# Shaping a minibinder against a Nocardioides DUF7674 protein

The site on this DUF7674 family protein from Nocardioides posed a problem of mixed chemistry. Leucines, a valine and a tyrosine lay among acidic and basic side chains, spread over helices and a short loop. A binder had to cover nonpolar surface while replacing the water it displaced from polar groups.

Target sequence: MSVRDDSAMMRSSDFVNLVIERVPEAEPKVRENLADNDGELLLHLLMSDLLRLAVSWFDHGMADPLERLLAAVDGGLAEGDDYVKGAVAVSFVDDTGWWESSTQPFIEAWPAGLQAEVDRQRSHRM

Starting minibinder, 65 residues: MKLEEILEAALEFVEEKEPSVKGNPEAKYKLMDKIKEILKEIGVPENIIDEVMYTVKYYLFYILN

Here is the predicted structure of the unmutated complex.
């Protein structure tokens, strides 16, 4: 890994700060994660909670917080280090169950970067 | 035991075993099961096990293939 790659990449703490800044509605989930895990941030578990929030907001028509959350997660995929990218790819995108017909309306609302990750994962399963 | 230490050990084990599971999803899931059993045996808290296993999955399926 080159020094330039390391200096440009978002770490898990940077991602969490982005989430709190852009999506203050998600801050209780961050606090819960830290409290449940003795002050240690478990990013995959947090990302799973963020997916559940996103699904809930989609189901209840909460377009504004949903859009802001999806943009933050998309940013994590685009700019994150390997740990952040992995959390988005597995605990958000894969865990959505993009192979199910029932999830397609939700996924259609995703930013282009997240939809591209679905396409990448689909090509691996084929 | 800290998350980073456990992750480093688990990924080192994955790298050692990767040639034997490359291109074989069933073997990768069996390796994941073995790693999970080892973590349980040494007393790693379940939330940390879950976090480690998600990271191992990413490494096996999306990094190493």
């Amino acid at each position: 890994m080159s020094v330039r790659d390391d200096s440009a990449m978002m770490r898990s703490s940077d991602f969490v700060n982005l989430v709190i800044e852009r999506v203050p509605e998600a801050e209780p989930k961050v606090r819960e994660n830290l409290a449940d895990n003795d002050g240690e941030l478990l990013l995959h578990l947090l990302m799973s909670d963020l997916l559940r929030l996103a699904v809930s907001w989609f189901d209840h028509g909460m377009a504004d917080p949903l859009e802001r959350l999806l943009a933050a997660v998309d940013g994590g995929l685009a700019e994150g280090d390997d740990y952040v990218k992995g959390a988005v790819a597995v605990s958000f995108v894969d865990d959505t169950g993009w192979w199910e017909s029932s999830t397609q309306p939700f996924i259609e609302a995703w930013p282009a970067g997240l939809q591209a990750e679905v396409d990448r994962q689909r090509s691996h399963r084929m | 035991m800290k998350l980073e230490e456990i992750l480093e050990a688990a990924l080192e084990f994955v790298e050692e075993k990767e040639p034997s599971v490359k291109g074989n999803p069933e073997a990768k899931y069996k390796l994941m099961d073995k790693i999970k059993e080892i973590l349980k045996e040494i007393g790693v808290p379940e939330n940390i096990i879950d976090e480690v296993m998600y990271t191992v999955k990413y490494y096996l399926f999306y990094i190493l293939n």

All structures and binding outcomes here were computed predictions, and none was measured experimentally. Each round altered the parent, meaning the best design up to that point.

## Round 1: E51V

The binder's E51, in helix 3, lay against target L42, L43 and H44, and hydrogen-bonded to Y83 and the backbone of L43, H44 and L45. With valine there, the complex was predicted to hold together far less tightly, and the parent stayed.

No reliable binding pose emerged. Valine is short and its side chain cannot accept hydrogen bonds, so the change probably removed a polar anchor.

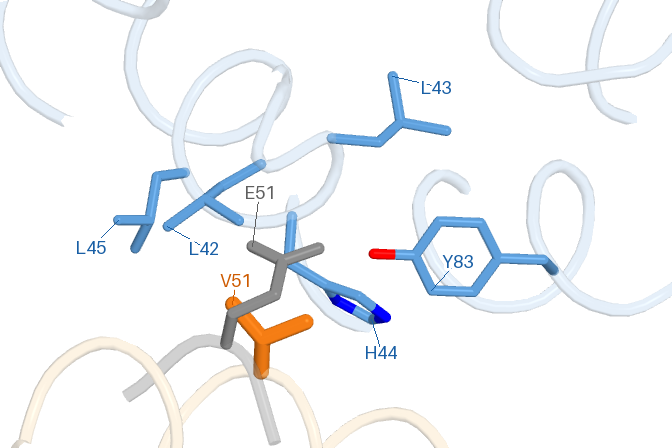
Binder change E51V, with the old side chain gray, the new one orange, and target L42, L43, H44, L45 and Y83 blue. These views use one predicted model apiece and draw its polar contacts as dashes; the text goes by what most predictions agree on, which may be fewer bonds.

## Round 2: D50E

D50, in the binder's helix 3, only grazed target L45. Predicted binding of the glutamate variant was judged about equivalent to the parent's, and the change was dropped.

The longer side chain did settle against L45, but that extra contact apparently counted for little.

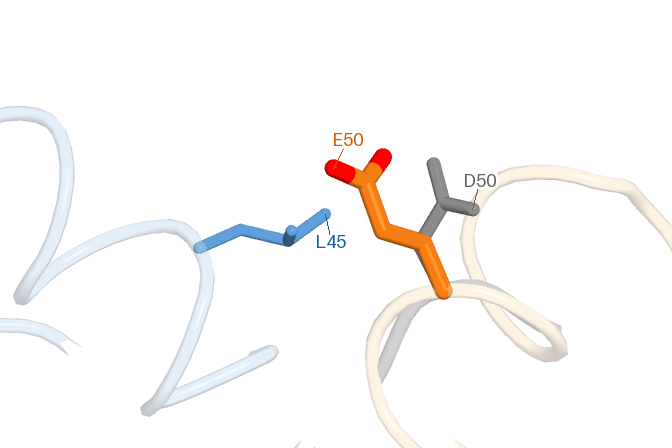
Binder change D50E beside target L45.

## Round 3: I6A

The binder's I6, in helix 1, had no persistent contact with the target. As far as modelled binding went, trimming it to alanine was roughly neutral, and isoleucine stayed.

Alanine made no steady contact either, which fitted the result. Elsewhere, binder K57 came near the similarly charged target R125 without evident cost.

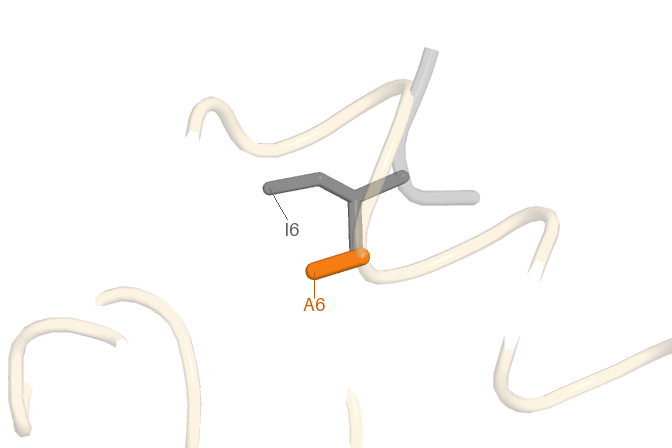
Binder change I6A, with no target residue near enough to draw.

## Round 4: I63K

I63, late in the binder's helix 3, also lacked a steady partner on the target. Lysine there made the binder far superior to the parent in predicted binding, and this variant became the new parent.

K63 rested against target D82 and formed a salt bridge with it. Binder Y58 also gained contact with target K85, and the backbone of binder Y62 hydrogen-bonded to target R120. The long, positive side chain probably recruited an unused carboxylate and helped seat this end of the helix.

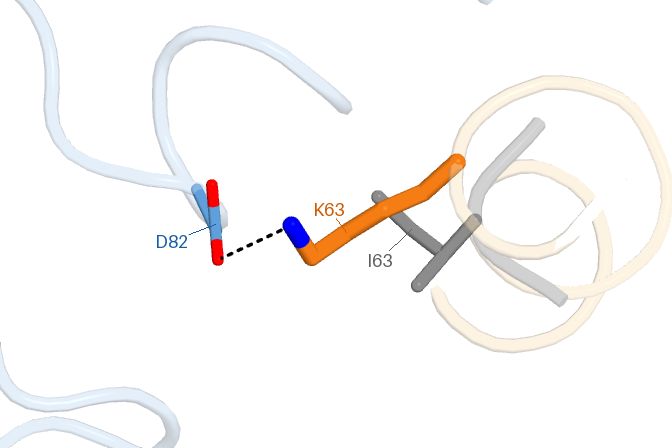
Binder change I63K beside target D82.

## Round 5: Y54R

The binder's Y54, in helix 3, leaned on target H44, L45 and V90. Carrying arginine instead, the design was predicted to be a stronger binder, and the change was carried forward.

R54 gave up L45 but kept H44 and V90, adding a hydrogen bond to target S91 and a salt bridge to D95. Its aliphatic stem could plausibly replace some of the ring's packing while its guanidinium reached polar partners. That seemed to outweigh the lost contacts of binder Y58 with target V90 and binder Y62 with target D94.

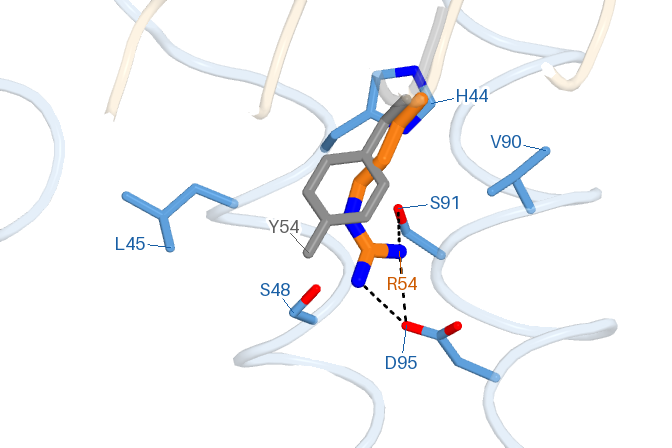
Binder change Y54R among target H44, L45, S48, V90, S91 and D95.

## Round 6: N65Y

N65, the binder's last residue, touched target H124 and hydrogen-bonded to it. The computed effect of tyrosine was about neutral, so the parent stood.

Y65 kept the packing without the hydrogen bond. Binder Y62 gained contact and a hydrogen bond with target D94, while binder L7 left target Y83 and binder Y58 and Y59 left target D82. Gains and losses may have cancelled.

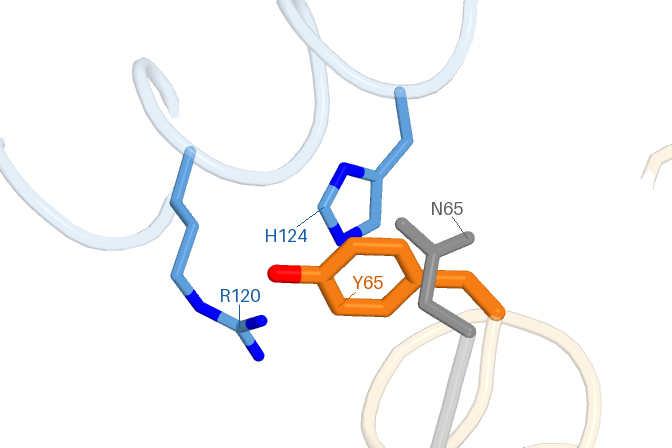
Binder change N65Y near target R120 and H124.

## Round 7: Y62F

In helix 3, binder Y62 lay against target V90, Q121 and H124, with its backbone bonded to R120. The phenylalanine variant was predicted to bind about as tightly as the parent and was not adopted.

F62 retained all of these except H124, suggesting that the hydroxyl contributed little.

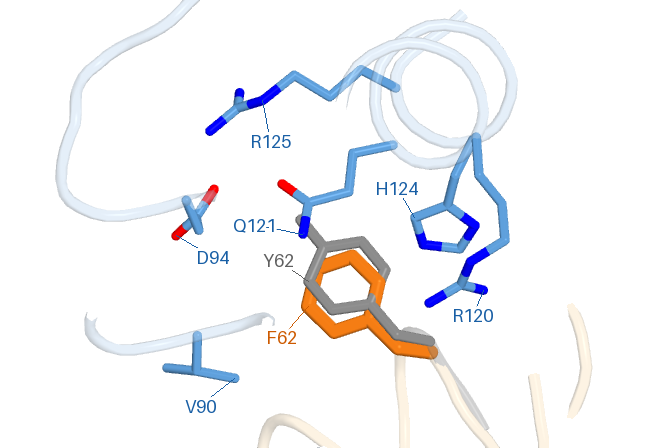
Binder change Y62F among target V90, D94, R120, Q121, H124 and R125.

## Round 8: R54F

Binder R54 covered target H44 and V90 while engaging S91 and D95. Set against the parent, the phenylalanine variant was judged worse in predicted binding, and arginine stayed.

F54 touched target H44, L45 and V90, just as the original tyrosine had, but the hydrogen bond and salt bridge were gone. Both aromatics thus fell behind arginine, pointing to its polar tip as the likely advantage.

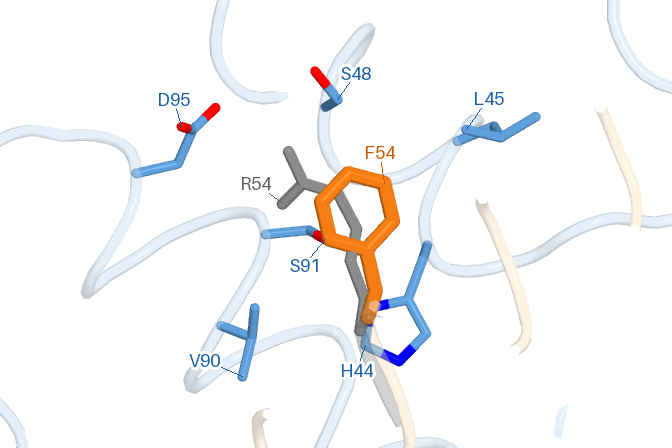
Binder change R54F among target H44, L45, S48, V90, S91 and D95.

## Round 9: K2L

K2, in the binder's N-terminal loop, only brushed target E40. For predicted binding, leucine was essentially neutral, and it was not kept.

L2 was just as marginal a neighbour, and binder Y58 lost contact with target D82. The lysine's charge had apparently been doing little for the interface.

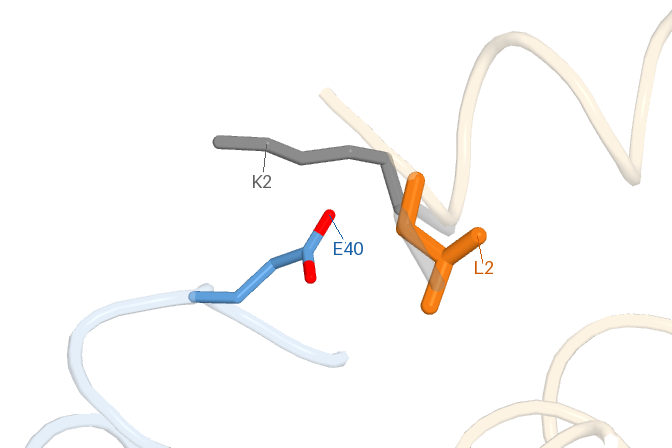
Binder change K2L near target E40.

## Round 10: Y62R

Here arginine replaced the binder ring that lay on target V90, Q121 and H124. The predictions put this variant on a par with the parent, which was retained.

R62 lost that packing and the backbone bond to target R120, and binder Y58 again left target D82. A new salt bridge from R62 to target E117 may have compensated, despite the nearby positive charge of R120.

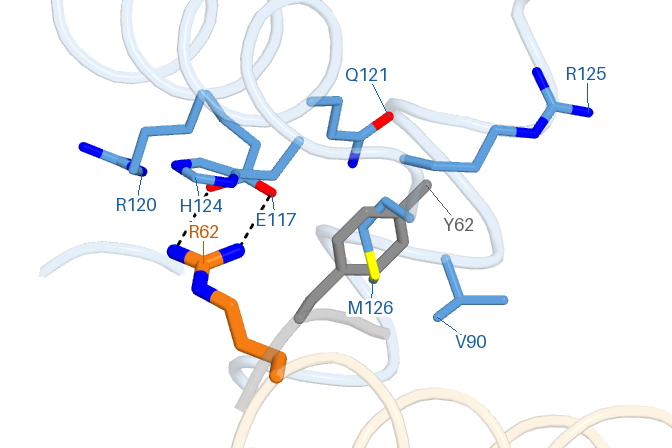
Binder change Y62R among target V90, E117, R120, Q121, H124, R125 and M126.

## Round 11: E51D + R54P

Binder E51 held the target backbone from L43 to L45, while binder R54 reached across target H44 and V90 to S91 and D95. With aspartate and proline in their places, the design was expected to be a far weaker binder and was discarded.

D51 still bonded to target Y83 and the backbone of L43 and H44, but missed L45. P54 touched only H44, and proline also tends to disrupt a helix. Either change could have hurt, and their shares could not be separated.

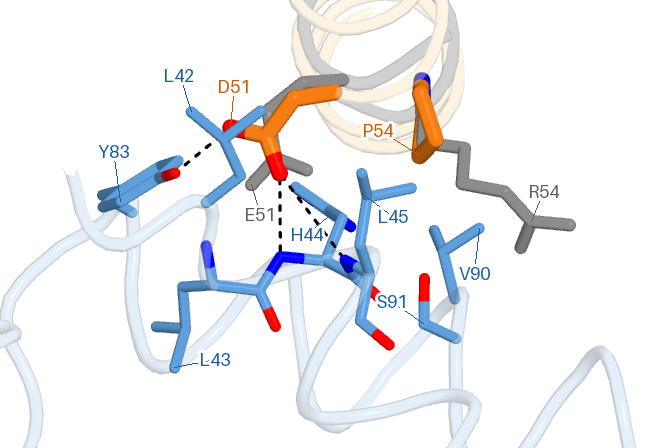
Binder changes E51D + R54P with target L42, L43, H44, L45, Y83, V90 and S91.

## Round 12: L3A

The binder's L3, in helix 1, rested on target E40 and made a backbone hydrogen bond to it. Alanine's modelled effect on binding was close to neutral, and leucine remained.

A3 lost the packing but kept the bond, which needs no particular side chain. Nearby adjustments, including a backbone bond from binder E4 to target E40, may have covered the loss.

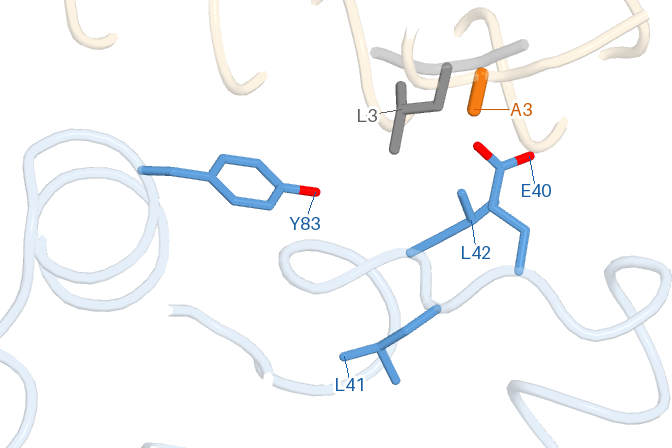
Binder change L3A near target E40, L41, L42 and Y83.

## Round 13: R54H + T55I

These changes replaced neighbours in the binder's helix 3: R54, the partner of target S91 and D95, and T55, which hydrogen-bonded to target H44. The variant was predicted to bind less tightly than the parent, and neither change was kept.

H54 touched target H44 and V90 without arginine's polar links. I55 exchanged the hydrogen bond for packing on target H44 and Y83. Losing arginine could explain the decline, as in round 8, though isoleucine's part was not isolated.

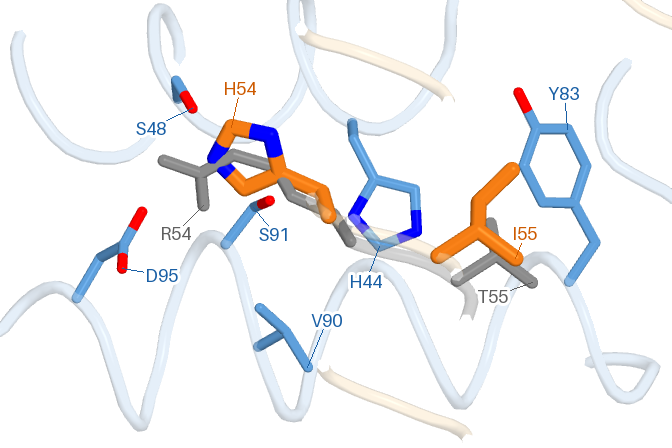
Binder changes R54H + T55I with target H44, S48, Y83, V90, S91 and D95.

## Round 14: E51Y + R54D

In the parent, E51 bonded to the target's backbone and Y83, and R54 paired with target D95. Computed binding of the double variant was judged far worse, leaving the parent in place.

The binder could not be placed with confidence, so no new contacts could be read. Tyrosine probably could not reproduce the carboxylate's bonds, and aspartate would bring negative charge toward target D95, but neither could be blamed alone.

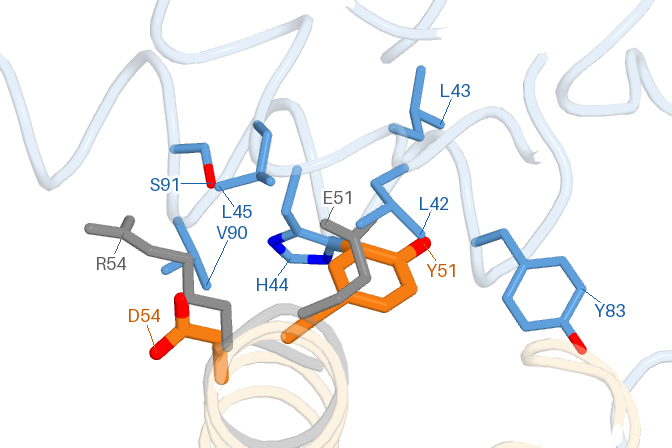
Binder changes E51Y + R54D with target L42, L43, H44, L45, Y83, V90 and S91.

## Round 15: F13I + T55N

Binder F13, in helix 1, had no lasting target contact, while T55 hydrogen-bonded to target H44. As far as predicted binding went, the pair was beneficial, and both changes entered the parent.

I13 likewise made no steady contact, and N55 lay against target Y83 instead of bonding to H44. Binder L3, R54 and Y62 gained packing on target L42, L45 and D94, respectively. Packing around target D82 loosened, although its salt bridge with binder K63 survived. The binder may have reseated a little, but the contacts did not clearly explain the gain or assign it to either change.

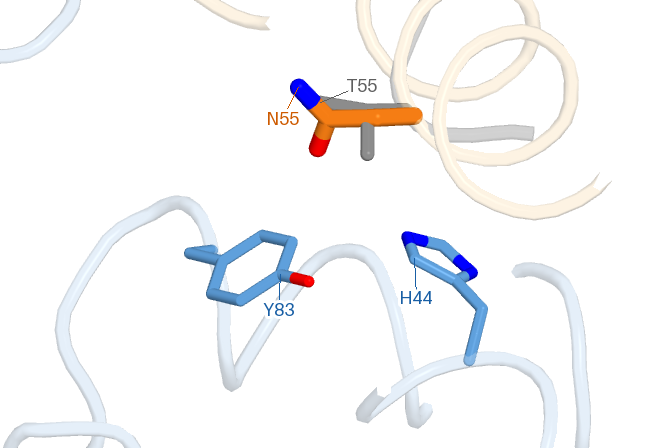
Binder change T55N beside target H44 and Y83.

## Round 16: N65S

The binder's terminal N65 still touched and hydrogen-bonded to target H124. In predicted binding, serine left the design level with the parent, and it was not adopted.

S65 scarcely reached H124, while binder Y58 regained target V90. As with tyrosine, the terminal hydrogen bond appeared dispensable.

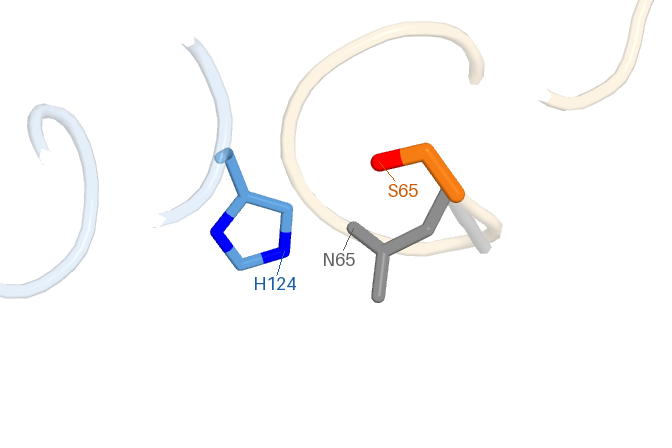
Binder change N65S beside target H124.

## The final design: F13I + Y54R + T55N + I63K

The best design came from round 15 and was predicted to bind far better than the start, with a confidently modelled interface.

Final sequence: MKLEEILEAALEIVEEKEPSVKGNPEAKYKLMDKIKEILKEIGVPENIIDEVMRNVKYYLFYKLN

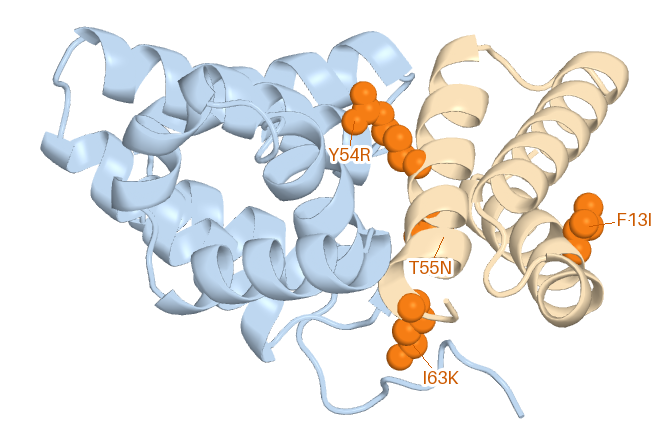
The final complex, with the target pale blue, the binder pale orange, and side chains that differ from the start as orange spheres.

## What this target wanted from a binder

The predictions favored an interface carried by binder helix 3, with three charged side chains in specific places. Glutamate at 51 accepted hydrogen bonds from the target backbone at L43 to L45, where a helix begins, and also bonded to Y83. Arginine at 54 covered target H44 and V90 while reaching S91 and D95. Lysine at 63 paired with target D82. Asparagine at 55 was favored together with isoleucine at 13, though neither was tested alone.

Binder positions 2, 3, 6, 50, 62 and 65 tolerated the changes tried, without clear gain. The predictions argued against valine at 51 and against phenylalanine or tyrosine in place of arginine at 54. Every paired change that removed E51 or R54 also fared worse, so a shorter acid or a ring at 51, and proline, histidine or an acid at 54, looked best avoided.